# Designing a minibinder against an archaeal TfoX family protein

This site posed a problem of mixed chemistry. Methionines and aromatic rings offered greasy surface to bury, but among them lay lysines, an aspartate and backbone groups that needed polar partners. A binder had to cover the first kind of surface without stranding the second.

The target was an archaeal TfoX family protein: MADVAELKAALVAALSPLDGITWKRMFGCDAVFYNDMIFALVWKEGRLGLKYTEPEDFAERMAHSGSDRWSPGGRTTKHWILIPSSVAESTSQLSGWASIAHATIL

The starting design was a helical minibinder of 68 residues: DEDEEEAMRDTFLAAFAMLVSTEEENEDSEERRRDRELFMAIFKLFSRAPRRKRKLIFKAFLRIFADQ

The predicted pose of the binder on its target:
């Protein structure tokens, strides 16, 4: 049973061209940081989360079929999207989505 | 400077969401209770600190919770 492990491996591959990435575990979740700020995570329900602080980036990603607001414990987060499974399964699409999230982290 | 502070707060909020969501599984409830208490103490310290000290407190938070 490697759904989470497969998703982590996909995210590792998608992030490999990006500079300054660090991986850390927080409360049982794998999380990705740039400049000490989290921007990606492997969520426990077999989904990948990405952070988009720019409203146009957020709106464009949320318009994609299969995107959900990350709403852990029933509290909807301001900047976090659980990305579509179809995006997570495509290395090229995941790389594009992750690069935009990475580019907006200050 | 305001953007950096918002980013630090968002990181705290994402971490809290992860913490409370794993507490619902209850496998390590005593450890999770200690984590919640420590998390809240550090976040309160961050919120009350002068702006110059907030980044130092944030880095301590990461060392405590993000390198384990």
């Amino acid at each position: 049973m490697a759904d989470v492990a497969e998703l982590k491996a996909a995210l590792v591959a998608a992030l490999s061209p990006l500079d300054g990435i660090t991986w850390k575990r927080m409360f049982g979740c794998d999380a990705v940081f740039y400049n000490d700020m989290i921007f990606a995570l492997v969520w426990k329900e077999g989904r990948l989360g990405l952070k988009y602080t720019e409203p146009e980036d957020f709106a464009e990603r949320m318009a994609h079929s299969g995107s959900d607001r990350w709403s852990p414990g029933g509290r909807t987060t301001k900047h976090w999207i659980l990305i579509p499974s179809s995006v997570a399964e495509s290395t090229s699409q995941l790389s594009g989505w992750a690069s935009i999230a990475h580019a907006t982290i200050l | 400077d305001e953007d950096e502070e918002e980013a630090m707060r968002d990181t705290f909020l994402a971490a809290f969401a992860m913490l409370v969501s794993t507490e619902e599984e209850n496998e390590d409830s005593e450890e999770r209770r200690r984590d919640r208490e420590l998390f809240m103490a550090i976040f309160k310290l961050f919120s009350r600190a002068p702006r110059r000290k907030r980044k130092l407190i944030f880095k301590a938070f990461l060392r405590i919770f993000a390198d384990q």

Nothing was measured in a lab; every structure and outcome here was computed. A script chose the replacements, and each trial was built on and compared with the best design so far. Replacements always refer to binder residues.

## 1. Ser21Ala/Ala66Glu

Checked computationally, Ser21Ala/Ala66Glu looked like a wash for binding. Glu66, in the binder's tail, gained a salt bridge to the target's Lys24 but left Met26. Ala21, in helix 1, kept touching the target's Trp43 but lost its contacts with Lys44. Gains and losses may have cancelled, and the starting design stayed.

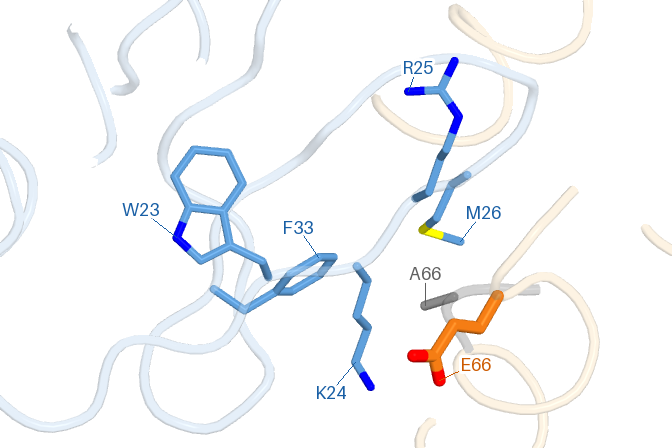
Ala66Glu near the target's Lys24 and Met26, with the old side chain gray, the new one orange and target residues blue. Only one of the repeated predictions is pictured each time, with dashes for its possible hydrogen bonds; only those that persist from model to model count as bonds in the text.

## 2. Glu6Asp/Phe61Leu

According to the prediction, Glu6Asp/Phe61Leu bound worse than the best design so far and was dropped. The shorter Asp6 lost the salt bridge to the target's Lys78, while Leu61, in helix 3, no longer lay against the target's Met26. Both replacements kept their chemical class but gave up reach.

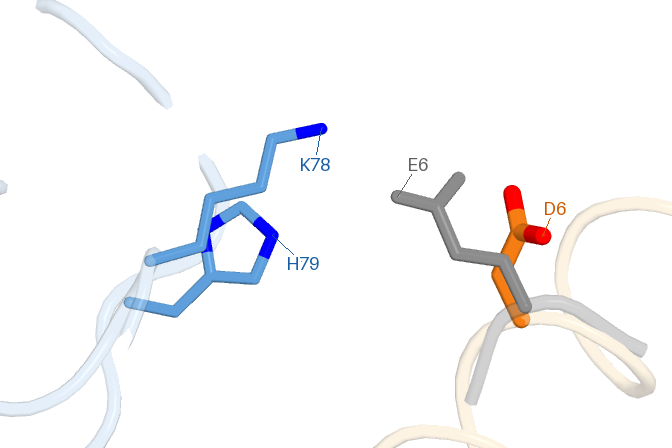
Glu6Asp beside the target's Lys78 and His79.

## 3. Ala17Val/Asp67Glu

Ala17Val/Asp67Glu was computed to be neutral for binding and was not kept. Val17 met the same target residues as alanine, Trp70 and Pro72, so its extra bulk found no new partner. Glu67 made a backbone hydrogen bond with the target's Arg25, without evident benefit.

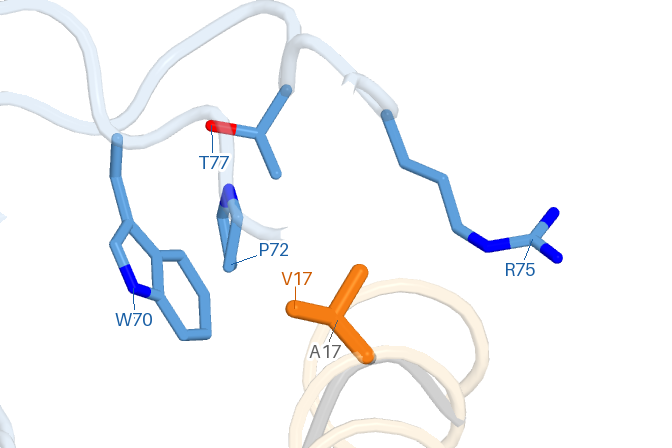
Ala17Val with the target's Trp70 and Pro72.

## 4. Ala7Ser/Glu25Asp/Ala66Val/Asp67Pro

Modelled with the target, Ala7Ser/Glu25Asp/Ala66Val/Asp67Pro seemed a far weaker binder and was discarded. Ser7 still touched the target's Met37, Asp25 lost a glancing contact with Lys44, and Val66 added Phe33. Binder Ala14 and Phe61 lost the target's Trp80 and Met26, respectively. Proline, rigid and lacking an amide hydrogen, may have constrained the tail, but the contacts identified no single cause.

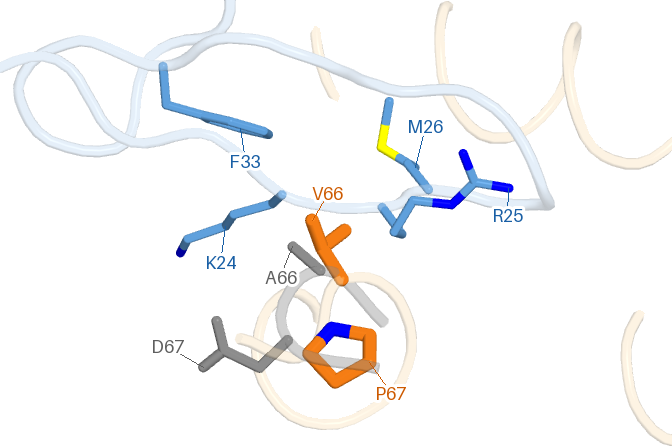
Ala66Val/Asp67Pro near the target's Lys24, Arg25, Met26 and Phe33.

## 5. Leu62Glu/Phe65Asn

In silico, Leu62Glu/Phe65Asn looked like a large downgrade in binding and was rejected. The variant could not be placed reliably on the target. Leu62 had rested on the target's Phe33 and Asp36, and Phe65 on Phe27. Making both polar probably spoiled this face of helix 3, and may have set acid against acid.

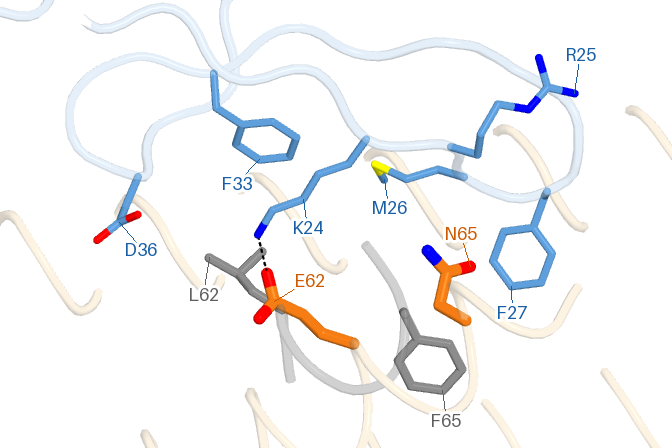
Leu62Glu/Phe65Asn with the target's Phe27, Phe33 and Asp36.

## 6. Phe61Val/Ala66Arg

The prediction had Phe61Val/Ala66Arg binding far worse, and it was set aside. Again no trustworthy complex emerged. Valine removed the ring that had met the target's Met26, while arginine brought positive charge toward the target's Lys24. Either could have been responsible.

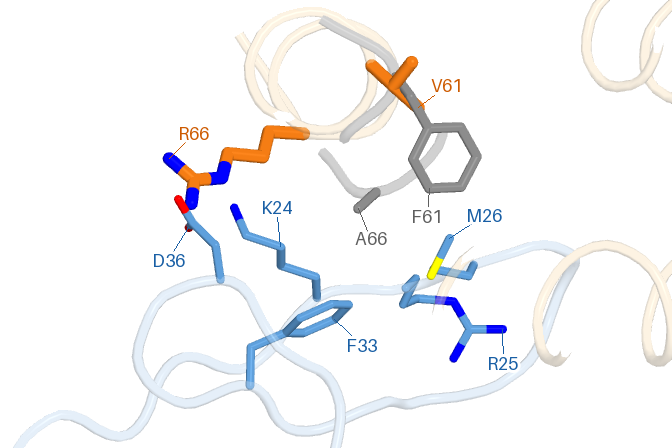
Phe61Val/Ala66Arg, laid onto the earlier design's pose, near the target's Lys24 and Met26.

## 7. Glu6Tyr/Glu25Met

Applied to the best design so far, Glu6Tyr/Glu25Met left predicted binding about the same and was not adopted. Neither new side chain held a lasting target contact. The salt bridge to the target's Lys78 thus appeared dispensable, making Phe61Leu the likelier cause of the decline in trial 2.

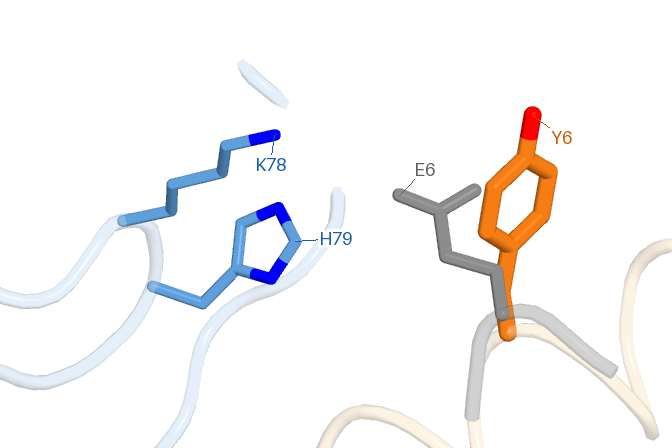
Glu6Tyr near the target's Lys78 and His79.

## 8. Asp10Ser/Leu62Lys

The modelled Asp10Ser/Leu62Lys variant appeared to bind far more weakly and was dropped. Asp10, in helix 1, had formed a salt bridge with the target's Lys51 and a hydrogen bond with Trp80; serine only grazed them. Lys62 gained a salt bridge to the target's Asp36 but left Phe33. The new ion pair evidently did not repay the losses.

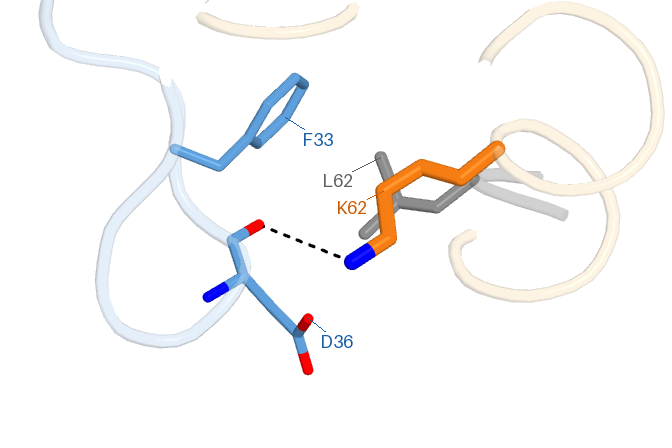
Leu62Lys with the target's Phe33 and Asp36.

## 9. Ala15Val/Glu25Asp/Leu62Val/Gln68Met

On computation, Ala15Val/Glu25Asp/Leu62Val/Gln68Met looked no different in binding and was not retained. Val15 and Met68 both reached the target's Phe27, Asp25 stayed peripheral, and Val62 traded the target's Phe33 and Asp36 for Lys24. Position 62 seemed to tolerate a smaller nonpolar residue. Binder Phe61 lost the target's Met26 here too, so that contact alone probably did not explain the ring's value.

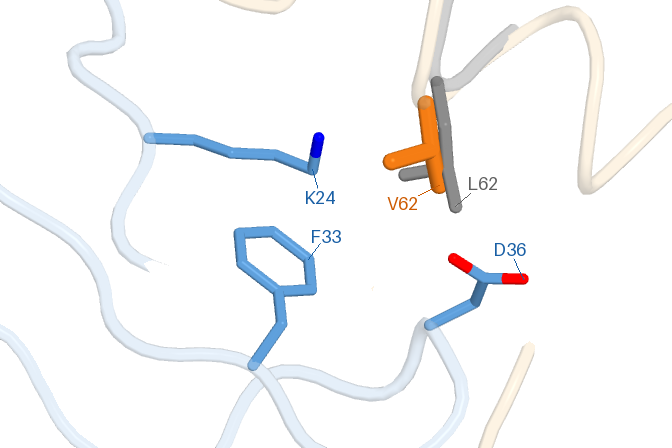
Leu62Val among the target's Lys24, Phe33 and Asp36.

## 10. Ser21Ala/Phe65Leu

By prediction, Ser21Ala/Phe65Leu bound far worse and was rejected. It had no dependable position on the target. Since Ser21Ala had been tolerated in trial 1, suspicion fell on Phe65Leu. Leucine is greasy but lacks the flat ring that had met the target's Phe27.

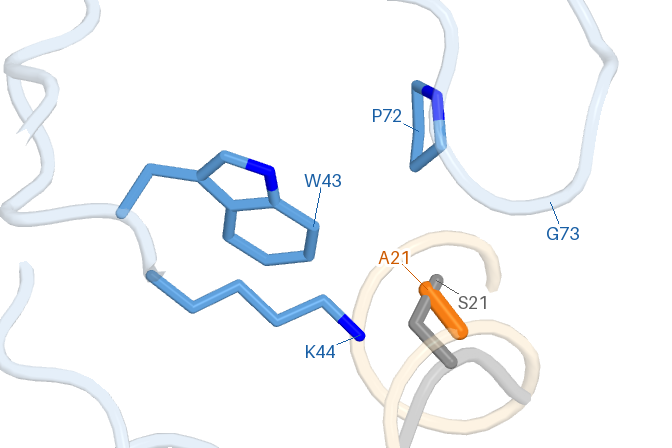
Ser21Ala near the target's Trp43 and Lys44.

## 11. Leu19Val/Phe65Tyr

Leu19Val/Phe65Tyr strongly disfavored computed binding and was discarded. Both original residues had touched the target's Phe27, and the variant yielded no credible complex. Valine shortened one partner and tyrosine added a hydroxyl to the other. This suggested a closely fitted patch, although the two effects could not be separated.

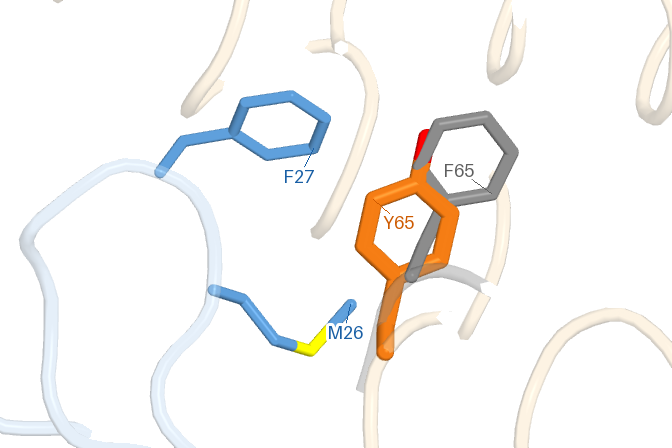
Phe65Tyr beside the target's Met26 and Phe27.

## 12. Ala14Val/Phe61Asp

In the modelled complex, Ala14Val/Phe61Asp seemed a much weaker binder and was not kept. Val14 added the target's Leu41 to Ile38, Trp70 and Trp80, but binder Met8 and Thr11 lost their packing on the target's Met37 and Ile38. Asp61 had no stable target partner. Valine may have crowded helix 1, or a charge at 61 may have unsettled helix 3.

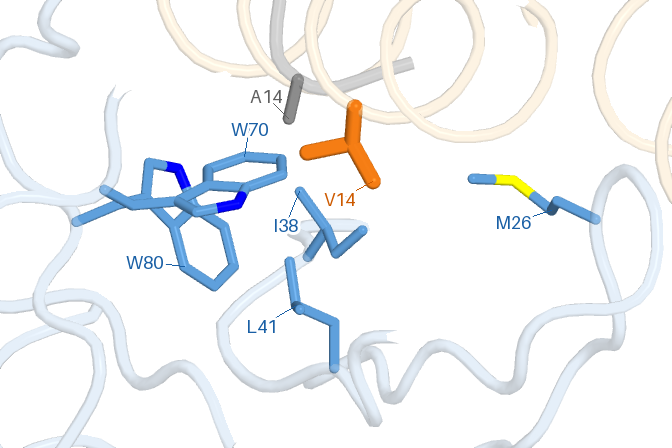
Ala14Val among the target's Ile38, Leu41, Trp70 and Trp80.

## 13. Asp10Glu/Met18Leu/Lys55Arg/Ala66Glu

Checked in silico, Asp10Glu/Met18Leu/Lys55Arg/Ala66Glu looked like an upgrade in binding and became the best design so far. Glu10 kept the salt bridge to the target's Lys51 and hydrogen-bonded to His79 instead of Trp80. Leu18 left the target's Met26, kept Phe27 and Cys29, and gained Trp43 and Trp70, plausibly fitting this aromatic pocket better. Arg55 only brushed the target.

Glu66 again paired with the target's Lys24, while binder Asp67 settled against Arg25 and Met26, and binder Thr11 hydrogen-bonded to the target's Ile38 backbone. No replacement could take sole credit.

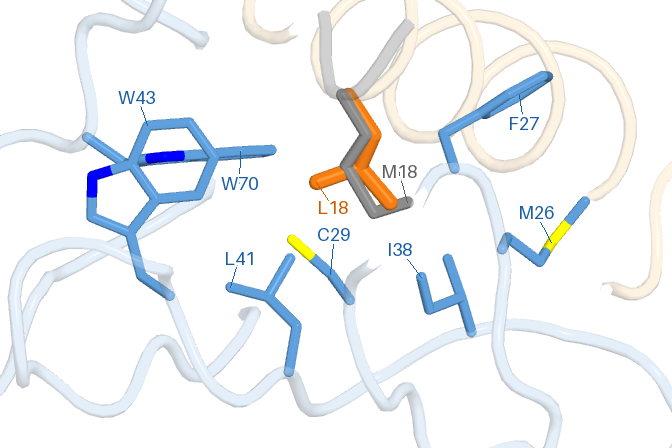
Met18Leu among the target's Phe27, Cys29, Trp43 and Trp70.

## 14. Glu10Ser/Leu18Met/Leu19Ile/Asp67Asn

The Glu10Ser/Leu18Met/Leu19Ile/Asp67Asn variant was predicted to bind far worse than the trial 13 design, which stayed. Ser10 hydrogen-bonded to the target's Lys51 but could not form a salt bridge. Met18 lost the target's Trp43, while Ile19 kept Phe27. Asn67 gave up aspartate's hydrogen bonds to the backbone of the target's Arg25, Phe27 and Gly28. Removing two well-placed acids probably contributed.

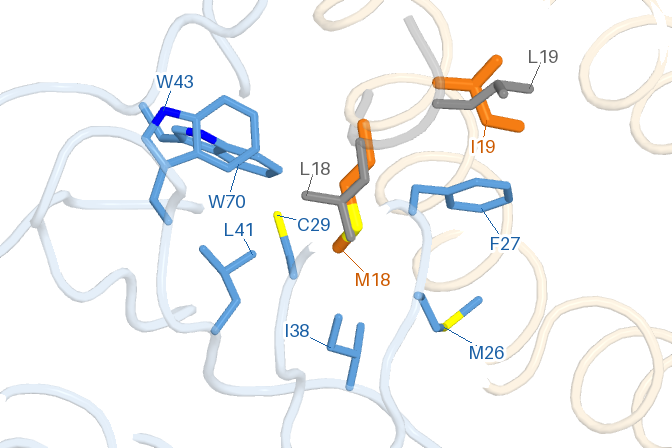
Leu18Met/Leu19Ile near the target's Met26, Phe27, Trp43 and Trp70.

## 15. Asp3Arg/Arg63Asp

Applied to the trial 13 design, Asp3Arg/Arg63Asp favored predicted binding and was carried forward. Asp3 had rested against the target's Leu106, which Arg3 only skimmed. Arg63 had lacked a steady partner, and Asp63 came just within reach of the target's Lys24. These contacts explained little, though reversing the charge near that lysine may have helped.

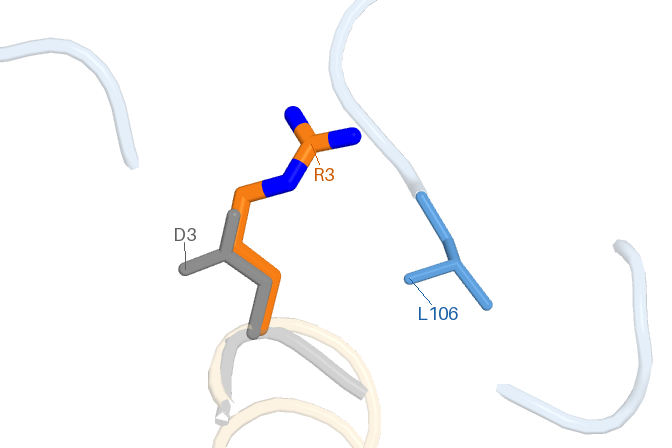
Asp3Arg beside the target's Leu106.

## 16. Ala7Leu/Ser21Gly

Modelled in complex, Ala7Leu/Ser21Gly seemed a stronger binder and was kept. Leu7 retained the target's Met37 and reached Ile105, extending the nonpolar contact. Gly21 preserved the backbone hydrogen bond to the target's Lys44, while binder Thr22 moved from the target's Phe27 to take over packing on Trp43. Either replacement could have supplied the gain.

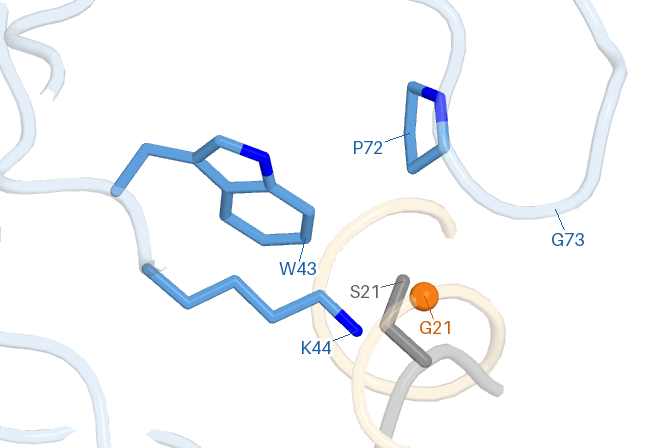
Ser21Gly near the target's Trp43 and Lys44.

## What this target wants

The best design overall combined the replacements of trials 13, 15 and 16, and was predicted to bind far better than the start, with a confidently modelled interface.

Its sequence was: DEREEELMRETFLAAFALLVGTEEENEDSEERRRDRELFMAIFKLFSRAPRRKRRLIFKAFLDIFEDQ

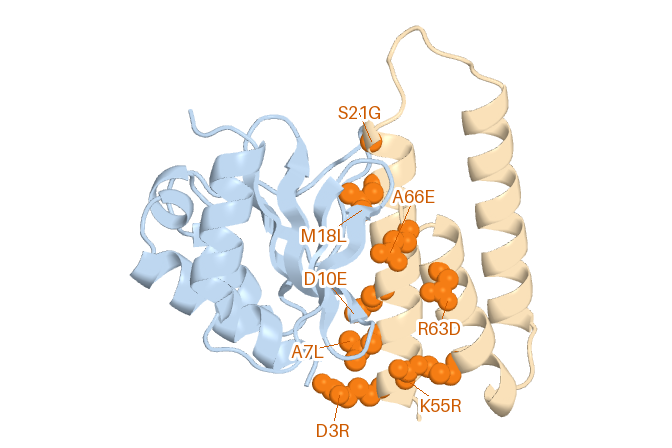
The final complex, with the target pale blue, the binder pale orange and side chains that differ from the start as orange spheres.

The predictions favored a nonpolar center built from two binder helices. On helix 1, Leu7 covered the target's Met37 and Ile105, a small Ala14 sat against Ile38 and Trp80, and Leu18 met Phe27, Cys29, Trp43 and Trp70. Binder Leu19 and Phe65 shared the target's Phe27, with binder Phe61 on Met26 and a nonpolar residue at 62.

Around that center, they favored acids: binder Glu10 for the target's Lys51, Glu66 for Lys24, and Asp67 for the backbone at Phe27 and Gly28. In the final model, binder Gly21 hydrogen-bonded to the target's Lys44, and binder Arg3 to the backbone of Thr104 and Leu106.

The predictions argued against replacing binder Phe61 or Phe65, putting a charge at 62, or removing the acid at 10 or 67, whereas positions 6 and 25 appeared forgiving. Because every trial combined replacements, each of these preferences remained an inference.